# Design review: a minibinder for an ECF sigma factor

The target is an RNA polymerase sigma-70 factor (ECF subfamily) from Flavobacteriaceae.

Target sequence: MSLIDKLKNGDKKALEILYIKYQKRLFYIAMYFTKDEDSAADLVHDIFLKIYLNRKKLATTVTLEAQIIRIAKSYCIDVVKKNNNTLPLTDFYLPTTEEEIDYELRLKKKNLFYKQVEELPKECKEIFKLHKFEGLSYAEISSYKNISKKTVENQMNKAFKELKKGLFSFLFL

Starting binder: MFEEELEAFLRAYESGRAEEFILSLAERADDNDDTPEGFLLAEMAVNFFLYLHFGDDPEEAWRRRQ

A model of the two together, with the target as the first chain:
């Protein structure tokens, strides 16, 4: 008997299995919309309650995972609208799989990382971009800008030190 | 040092603890601030983050230091 069949029959053990399996992933979704850990945790619990109360409506022709993700996103969108928050709808997709959710979270982390790069001091920002975005080695940057390789290394060290500070924020998304 | 940290990162990655490992590198970098070791730890933390989320090869990143 599948997990979805057990859930539709009101098996609360099935709900516990579902919670254990999906709670982290739903937390990432809720964090995307709320940007607040306590609010996100509350939303995760509300989403599971909503799934359970509407369990009879779950389709058997679509994977349980796809339905859970779609329900979670719909609920988070409704909550954001009720609180008069601006929705980032222009580029938002409703992921239907764990891979698609990972892609959106990675895209958001990429964009935050790019923003942090733009905030670097001018000299180390330019050198970092030449290295990481344009693919130049330290020796190639040294030749291109007519500066010593040691100067390139020092500027890259400064960039990495600043970017490291942002990692704690990025990794909790 | 790089080879040892890369091996440890890959083990953490395979066990689903890549982000935890990256944060530990960042914390160790803070503990060694303004030293050669601290700068190297910061670089590795950022490069492993870039591997995890951008797909950048950390060995290629290391070679490009040339």
């Amino acid at each position: 008997m599948s997990l979805i069949d057990k859930l539709k029959n009101g098996d609360k053990k099935a709900l516990e299995i579902l919670y254990i399996k999906y709670q982290k992933r739903l937390f990432y979704i809720a964090m995307y919309f709320t940007k607040d850990e306590d609010s996100a945790a509350d939303l995760v619990h509300d989403i599971f309650l909503k799934i359970y109360l509407n369990r009879k409506k779950l389709a058997t022709t679509v994977t349980l995972e796809a339905q859970i993700i779609r329900i979670a996103k719909s609920y988070c969108i409704d909550v954001v609208k009720k609180n008069n928050n601006t929705l980032p709808l222009t580029d938002f997709y409703l992921p239907t799989t764990e891979e698609e959710i990972d892609y959106e979270l990675r895209l958001k982390k990429k964009n935050l990382f790019y923003k942090q790069v733009e905030e670097l001091p001018k000299e180390c920002k330019e050198i970092f971009k030449l290295h990481k975005f344009e693919g130049l080695s330290y020796a190639e940057i040294s030749s291109y800008k007519n500066i010593s390789k040691k100067t390139v290394e020092n500027q890259m060290n400064k960039a990495f030190k600043e970017l490291k500070k942002g990692l704690f924020s990025f990794l909790f998304l | 040092m790089f080879e040892e940290e890369l091996e440890a990162f890959l083990r953490a990655y395979e066990s689903g603890r890549a982000e935890e490992f990256i944060l530990s590198l960042a914390e160790r970098a803070d503990d060694n601030d303004d030293t050669p070791e601290g700068f190297l730890l910061a670089e590795m933390a950022v490069n492993f983050f870039l591997y995890l989320h951008f797909g950048d090869d950390p060995e290629e990143a290391w070679r490009r230091r040339q």

All structures and outcomes here come from computational predictions of the binding interface, not from measurement.

## Step 1: R64N + R65W

Binding after R64N + R65W is predicted to be weaker. In the binder's fourth helix, R64 shares a backbone hydrogen bond with target Y138, while R65 rests against that ring and forms a salt bridge with target E153. Neither replacement holds a steady contact, the pose shifts, and binder Q66 loses its backbone bond to target A139. Removing R64's positive charge from beside target K132 apparently cannot offset the loosened tail, so the starting design remains the running best.

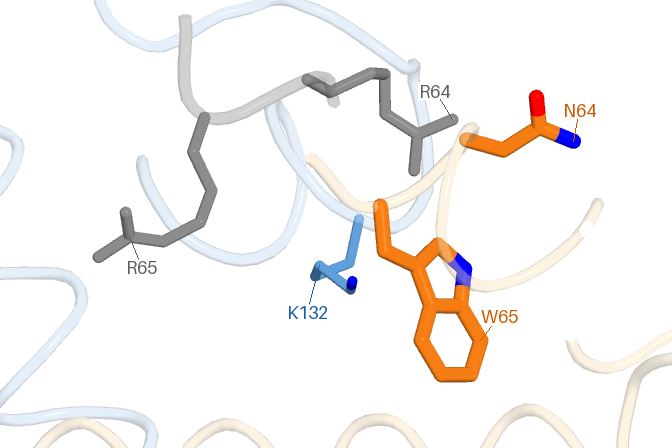
R64N + R65W near target K132, with the old binder laid onto the new pose; old side chains are gray, new ones orange and target residues blue. Throughout, dashed lines are the polar contacts of just the one model drawn; the text goes by what most predictions agree on, which may be fewer bonds.

## Step 2: E43L + F49L

E43L + F49L on the binder: predicted binding falls far below the running best. Both sit in helix 3, where E43 lies against target F160 and F49 nestles among target F113, L167, F170 and L171. The variant cannot be placed reliably, so its contacts are unknown. Leucine may be too small for the space F49 fills, though E43L could also be responsible.

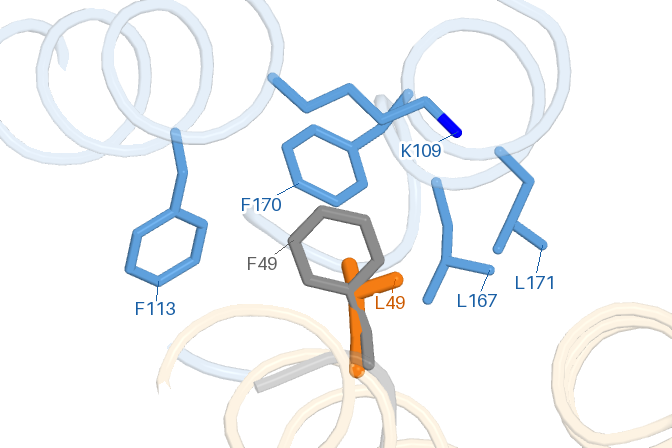
F49L with target F113, L167, F170 and L171.

## Step 3: I22W + R65I

For the binder carrying I22W + R65I, predicted association is strongly disfavored relative to the running best. No trustworthy pose emerges. Tryptophan may crowd the spot where I22, in helix 2, meets target L171, and isoleucine cannot reproduce R65's salt bridge to target E153.

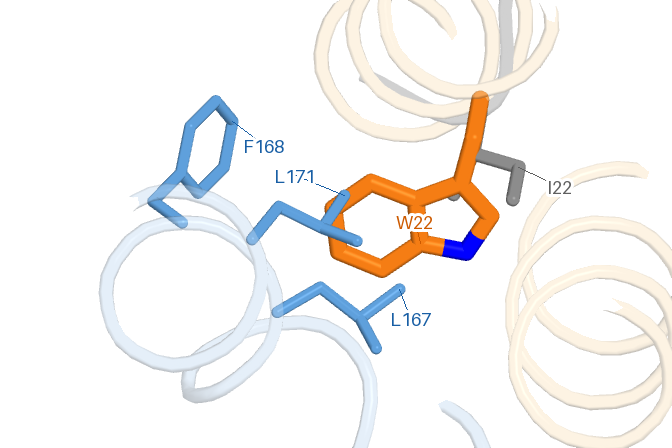
I22W near target L167, F168 and L171, with the variant laid onto the earlier pose.

## Step 4: D33W + Q66Y

What is modeled here is D33W + Q66Y, and it appears to impair binding severely. In the binder's loop, W33 only grazes target K161, where aspartate made a salt bridge, and neighboring D34 loses its bridge too. At the C-terminus, Y66 gives up the backbone bonds to target Y138 and A139, and binder R64 also releases Y138. Weakening separate polar anchors together probably explains the large drop.

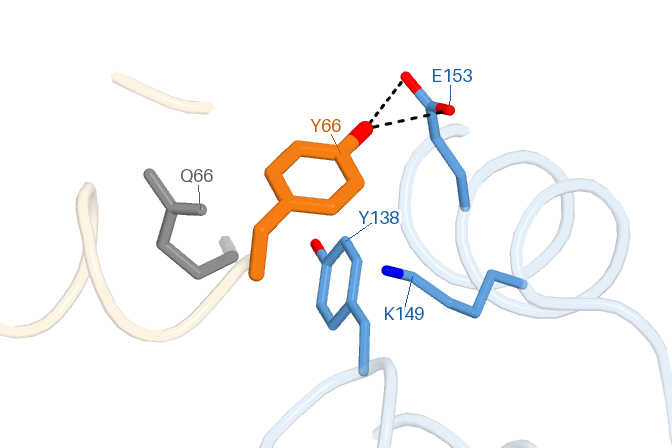
Q66Y near target Y138, K149 and E153, with the old binder laid onto the new pose.

## Step 5: A26G + R64Y

Binding after A26G + R64Y is expected to be weaker. Binder A26, in helix 2, fits against target K164 and F168; glycine scarcely reaches K164 and generally destabilizes helices. Y64 merely brushes target H131, G135 and S137, and the backbone bonds from binder position 64 to target Y138 and from Q66 to target A139 disappear. Either mutation could carry the cost.

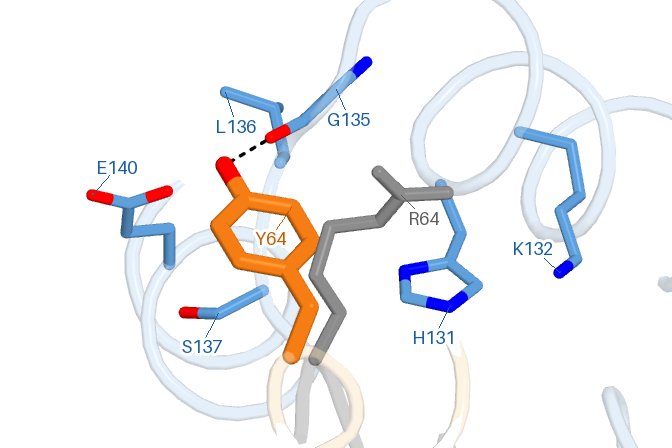
R64Y near target H131, K132, G135 and S137.

## Step 6: Y13R + V46I

Y13R + V46I on the binder: predicted binding rises above the running best. Position 13, in helix 1, has no steady target contact before or after. In helix 3, I46 keeps valine's contacts with target F113, F160 and L163 and trades K164 for L167. Binder I22 also reaches L167, while E19 loses its salt bridge to target K109. Isoleucine's extra carbon plausibly fills the hydrophobic patch better, although an indirect effect of Y13R is not excluded. Both mutations enter the running best.

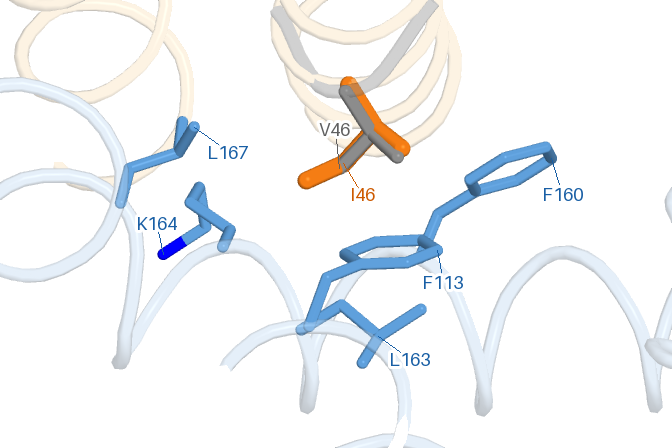
V46I among target F113, F160, L163, K164 and L167.

## Step 7: I46N + R65K

For the binder carrying I46N + R65K, modeled association is heavily disfavored. N46 hydrogen-bonds to the backbone of target F160 and still meets L163, but loses F113 and L167. Binder K65 stays against target Y138 without bridging to E153. A polar amide in a hydrophobic site and a shorter basic side chain are both likely liabilities. Regaining the bridge from binder E19 to target K109 does not rescue the pair.

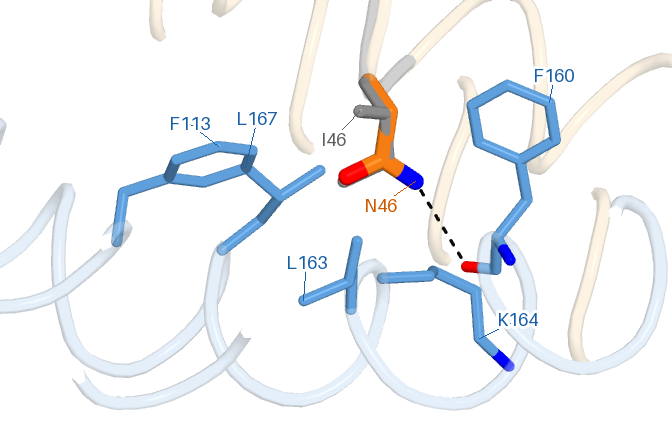
I46N among target F113, F160, L163 and L167, with the old binder laid onto the new pose.

## Step 8: F39D + H53E

The model of F39D + H53E suggests enhanced binding. Both lie in helix 3. D39 keeps phenylalanine's contact with target N157 and adds a hydrogen bond to it. E53 stays against target K109 and adds a salt bridge that histidine lacked. Acidic side chains seem to suit these polar edges of a lysine-rich surface, though their separate contributions are unknown. Both are carried into the new running best.

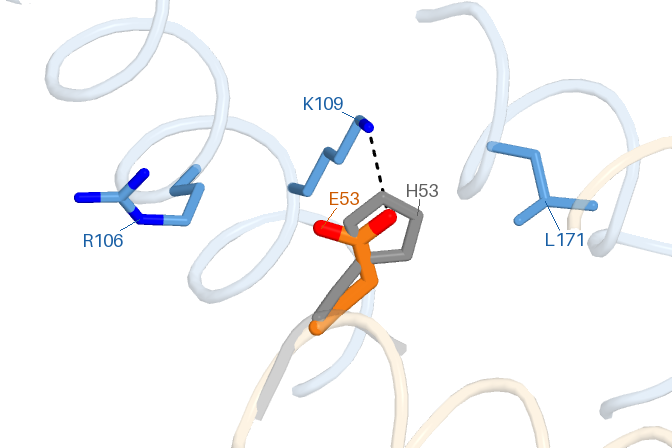
H53E near target R106, K109 and L171.

## Step 9: E19P + L50M

Binding after E19P + L50M is predicted to be about the same. P19, in helix 2, retains contact with target L171 and F172, and M50, in helix 3, retains target F113 and K132. Binder F54 gains target Y114, while E53 loses its salt bridge and Q66 its backbone bond to target Y138. Preserved packing may explain the tolerance. Neither mutation is kept.

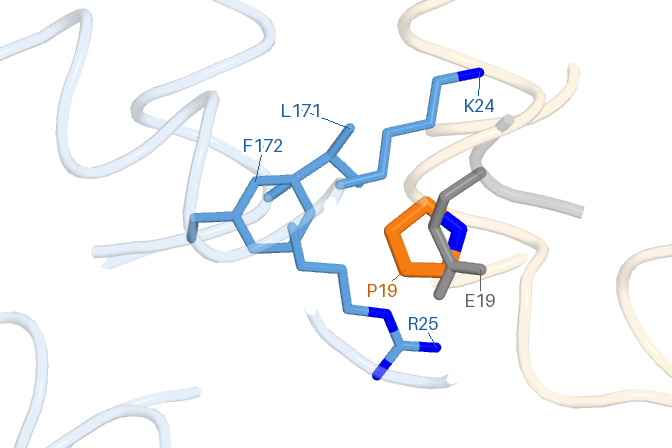
E19P near target L171 and F172.

## Step 10: D34N + D39L

D34N + D39L on the binder: computed binding is level with the running best. N34 replaces a salt bridge to target K161 with a hydrogen bond. L39 still touches target N157 but cannot hydrogen-bond through its side chain, and binder A42 loses target F160. Neither acid appears essential, which cautions against crediting step 8 to D39's hydrogen bond alone. The running best stands.

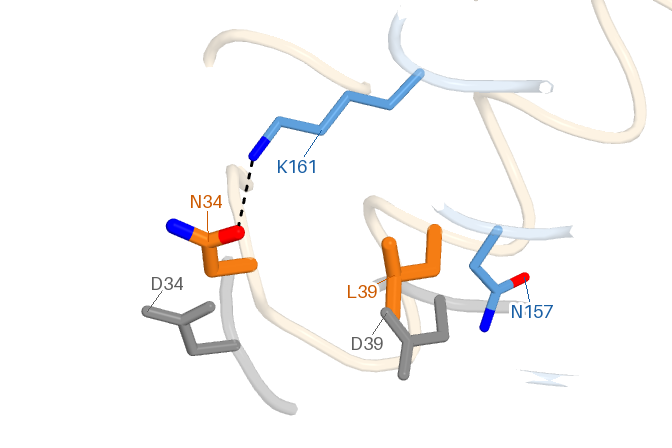
D34N + D39L with target N157 and K161.

## Step 11: E19R + F54Y

For the binder carrying E19R + F54Y, predicted association is on par with the running best. R19 meets target L171 and F172 as glutamate did, suggesting that charge matters little there. In helix 3, Y54 exchanges target K110 for Y114. Binder E53 again loses its salt bridge without an evident net penalty. The pair is not carried forward.

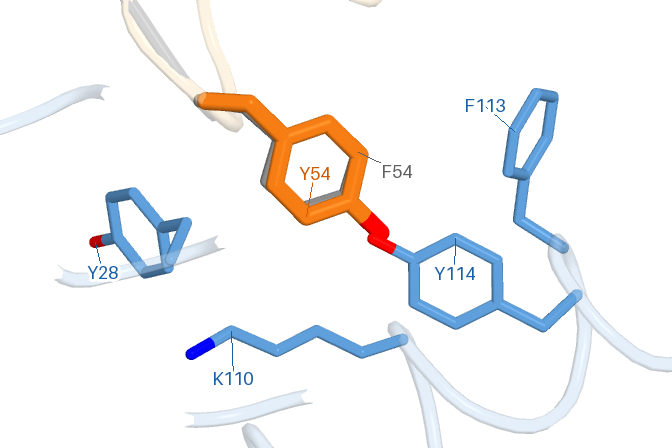
F54Y near target K110, F113 and Y114, with the old binder laid onto the new pose.

## Step 12: I46Y + Q66L

Modeling I46Y + Q66L points to greatly impaired binding. Y46 keeps target F160, L163 and L167 and also touches F113, but its binder neighbors lose their hold: I22 on L167, A42 on F160 and F49 on F113. L66 preserves the backbone bonds to target Y138 and A139 and adds one to S137. With the tail still attached, the likelier problem is a bulky ring disturbing the central packing.

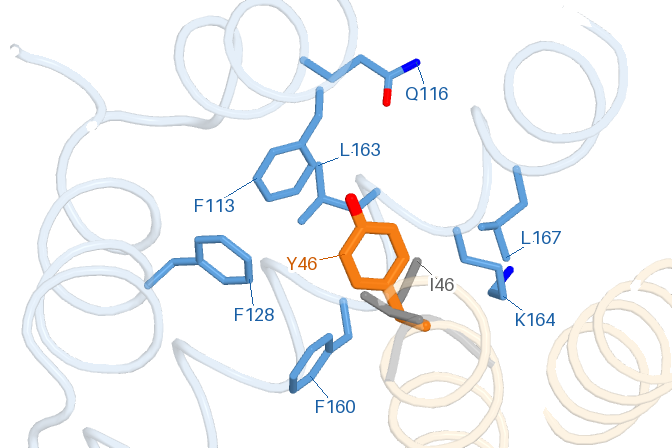
I46Y among target F113, F160, L163 and L167, with the old binder laid onto the new pose.

## Step 13: L52A + Q66L

Binding after L52A + Q66L is computed to be weaker. Alanine removes the marginal contact between L52, in helix 3, and target L171. This time binder L66 leaves target Y138 and A139, and its backbone bonds to K149 instead. Since the same leucine kept those bonds in step 12, it need not displace the tail by itself; L52 may help support the binder's fold.

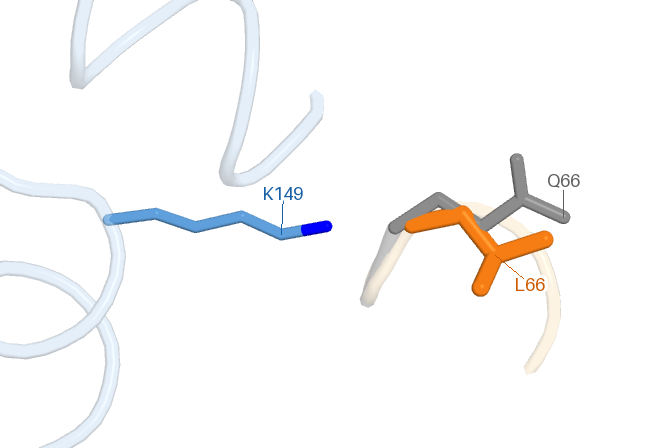
Q66L beside target K149.

## Step 14: A26L + A45D

A26L + A45D on the binder: predicted binding drops sharply. The complex has no dependable pose. Binder A26 lies against target K164, and A45, in helix 3, just reaches target L167. Leucine may not fit the first space, while aspartate would put a charge beside a hydrophobic residue in the second.

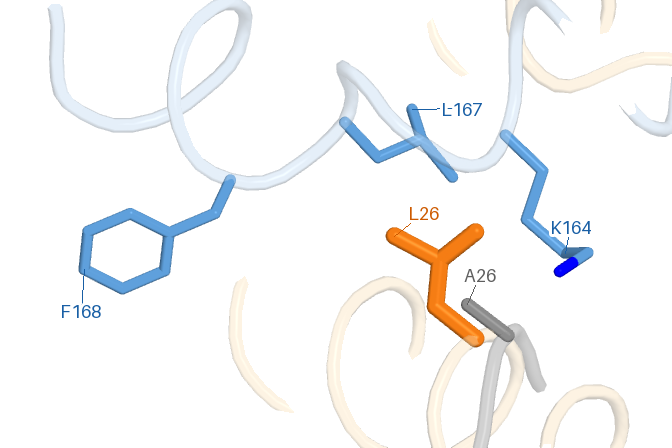
A26L near target K164, L167 and F168, with the variant laid onto the earlier pose.

## Step 15: I46L + F49H

For the binder carrying I46L + F49H, expected association is far less favorable than for the running best. L46 keeps target F160 and L163 but trades L167 for F128. The smaller, more polar H49 keeps target L167, F170 and L171 but loses F113. Binder I22 and L23 also release L167. Side-chain shape may matter alongside hydrophobicity here, though neither mutation is tested alone.

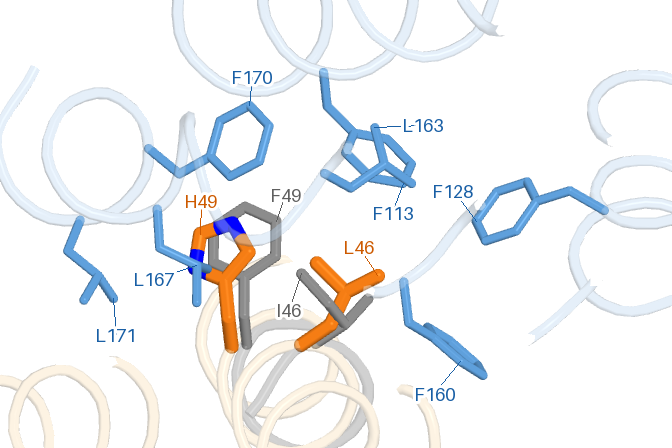
I46L + F49H among target F113, F128, F160, L163, L167, F170 and L171.

## Step 16: A45R + F54E

The last pair modeled is A45R + F54E, and it appears to weaken binding greatly. R45 reaches target F168 and hydrogen-bonds to S169. E54 turns phenylalanine's contact with target K110 into a salt bridge and hydrogen-bonds to Y114. However, the pose shifts: binder I22 and L23 lose target L167, and E19 loses L171. The new polar contacts, including bridges from binder E19 to target K109 and D33 to K164, apparently cannot repay the disrupted hydrophobic fit.

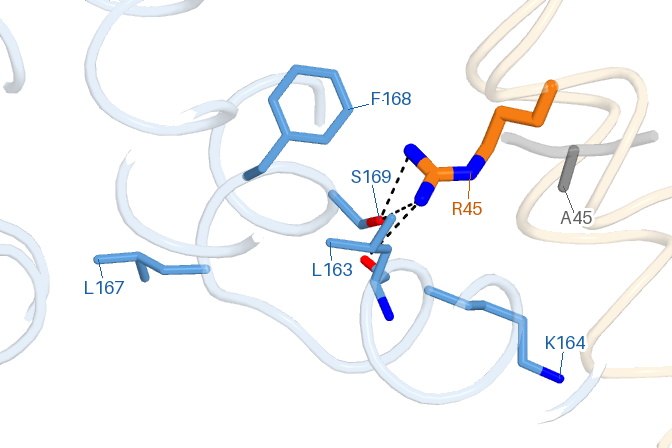
A45R near target L167, F168 and S169.

## The resulting design

The best design overall comes from step 8 and carries Y13R + F39D + V46I + H53E. It is predicted to bind better than the start, with a confidently modeled interface.

Final binder: MFEEELEAFLRARESGRAEEFILSLAERADDNDDTPEGDLLAEMAINFFLYLEFGDDPEEAWRRRQ

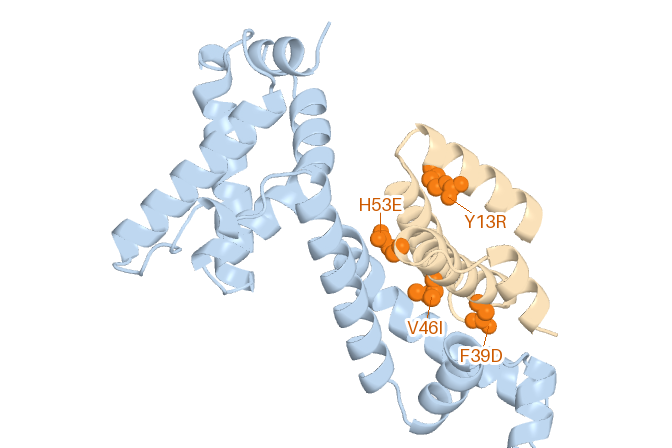
The final complex, with the target pale blue, the binder pale orange and side chains that differ from the start as orange spheres.

## What this target wants

Because every mutation comes paired, single-position preferences are inferences. The predictions favor a close hydrophobic fit to target F113, F160, L163, L167, F168, F170, L171 and F172, supplied chiefly by binder I22, L23, I46, F49 and L50. Isoleucine fares best at 46, where variants with asparagine, tyrosine or leucine fall far behind. Phenylalanine is the safest choice at 49, and alanine at 26 and 45.

Around that core, the predictions favor acidic binder residues facing target lysines: D30 with K164, D33 and D34 with K161, and E53 with K109. Binder positions 19, 34 and 39 appear tolerant, as do methionine at 50 and tyrosine at 54. They also favor the original binder tail, with R65 bridging to target E153 and the backbones of R64 and Q66 holding target Y138 and A139.

The changes to avoid, on these predictions, are extra bulk or polarity in the core, loosening the tail, and gaining polar contacts at the expense of packing around target L167.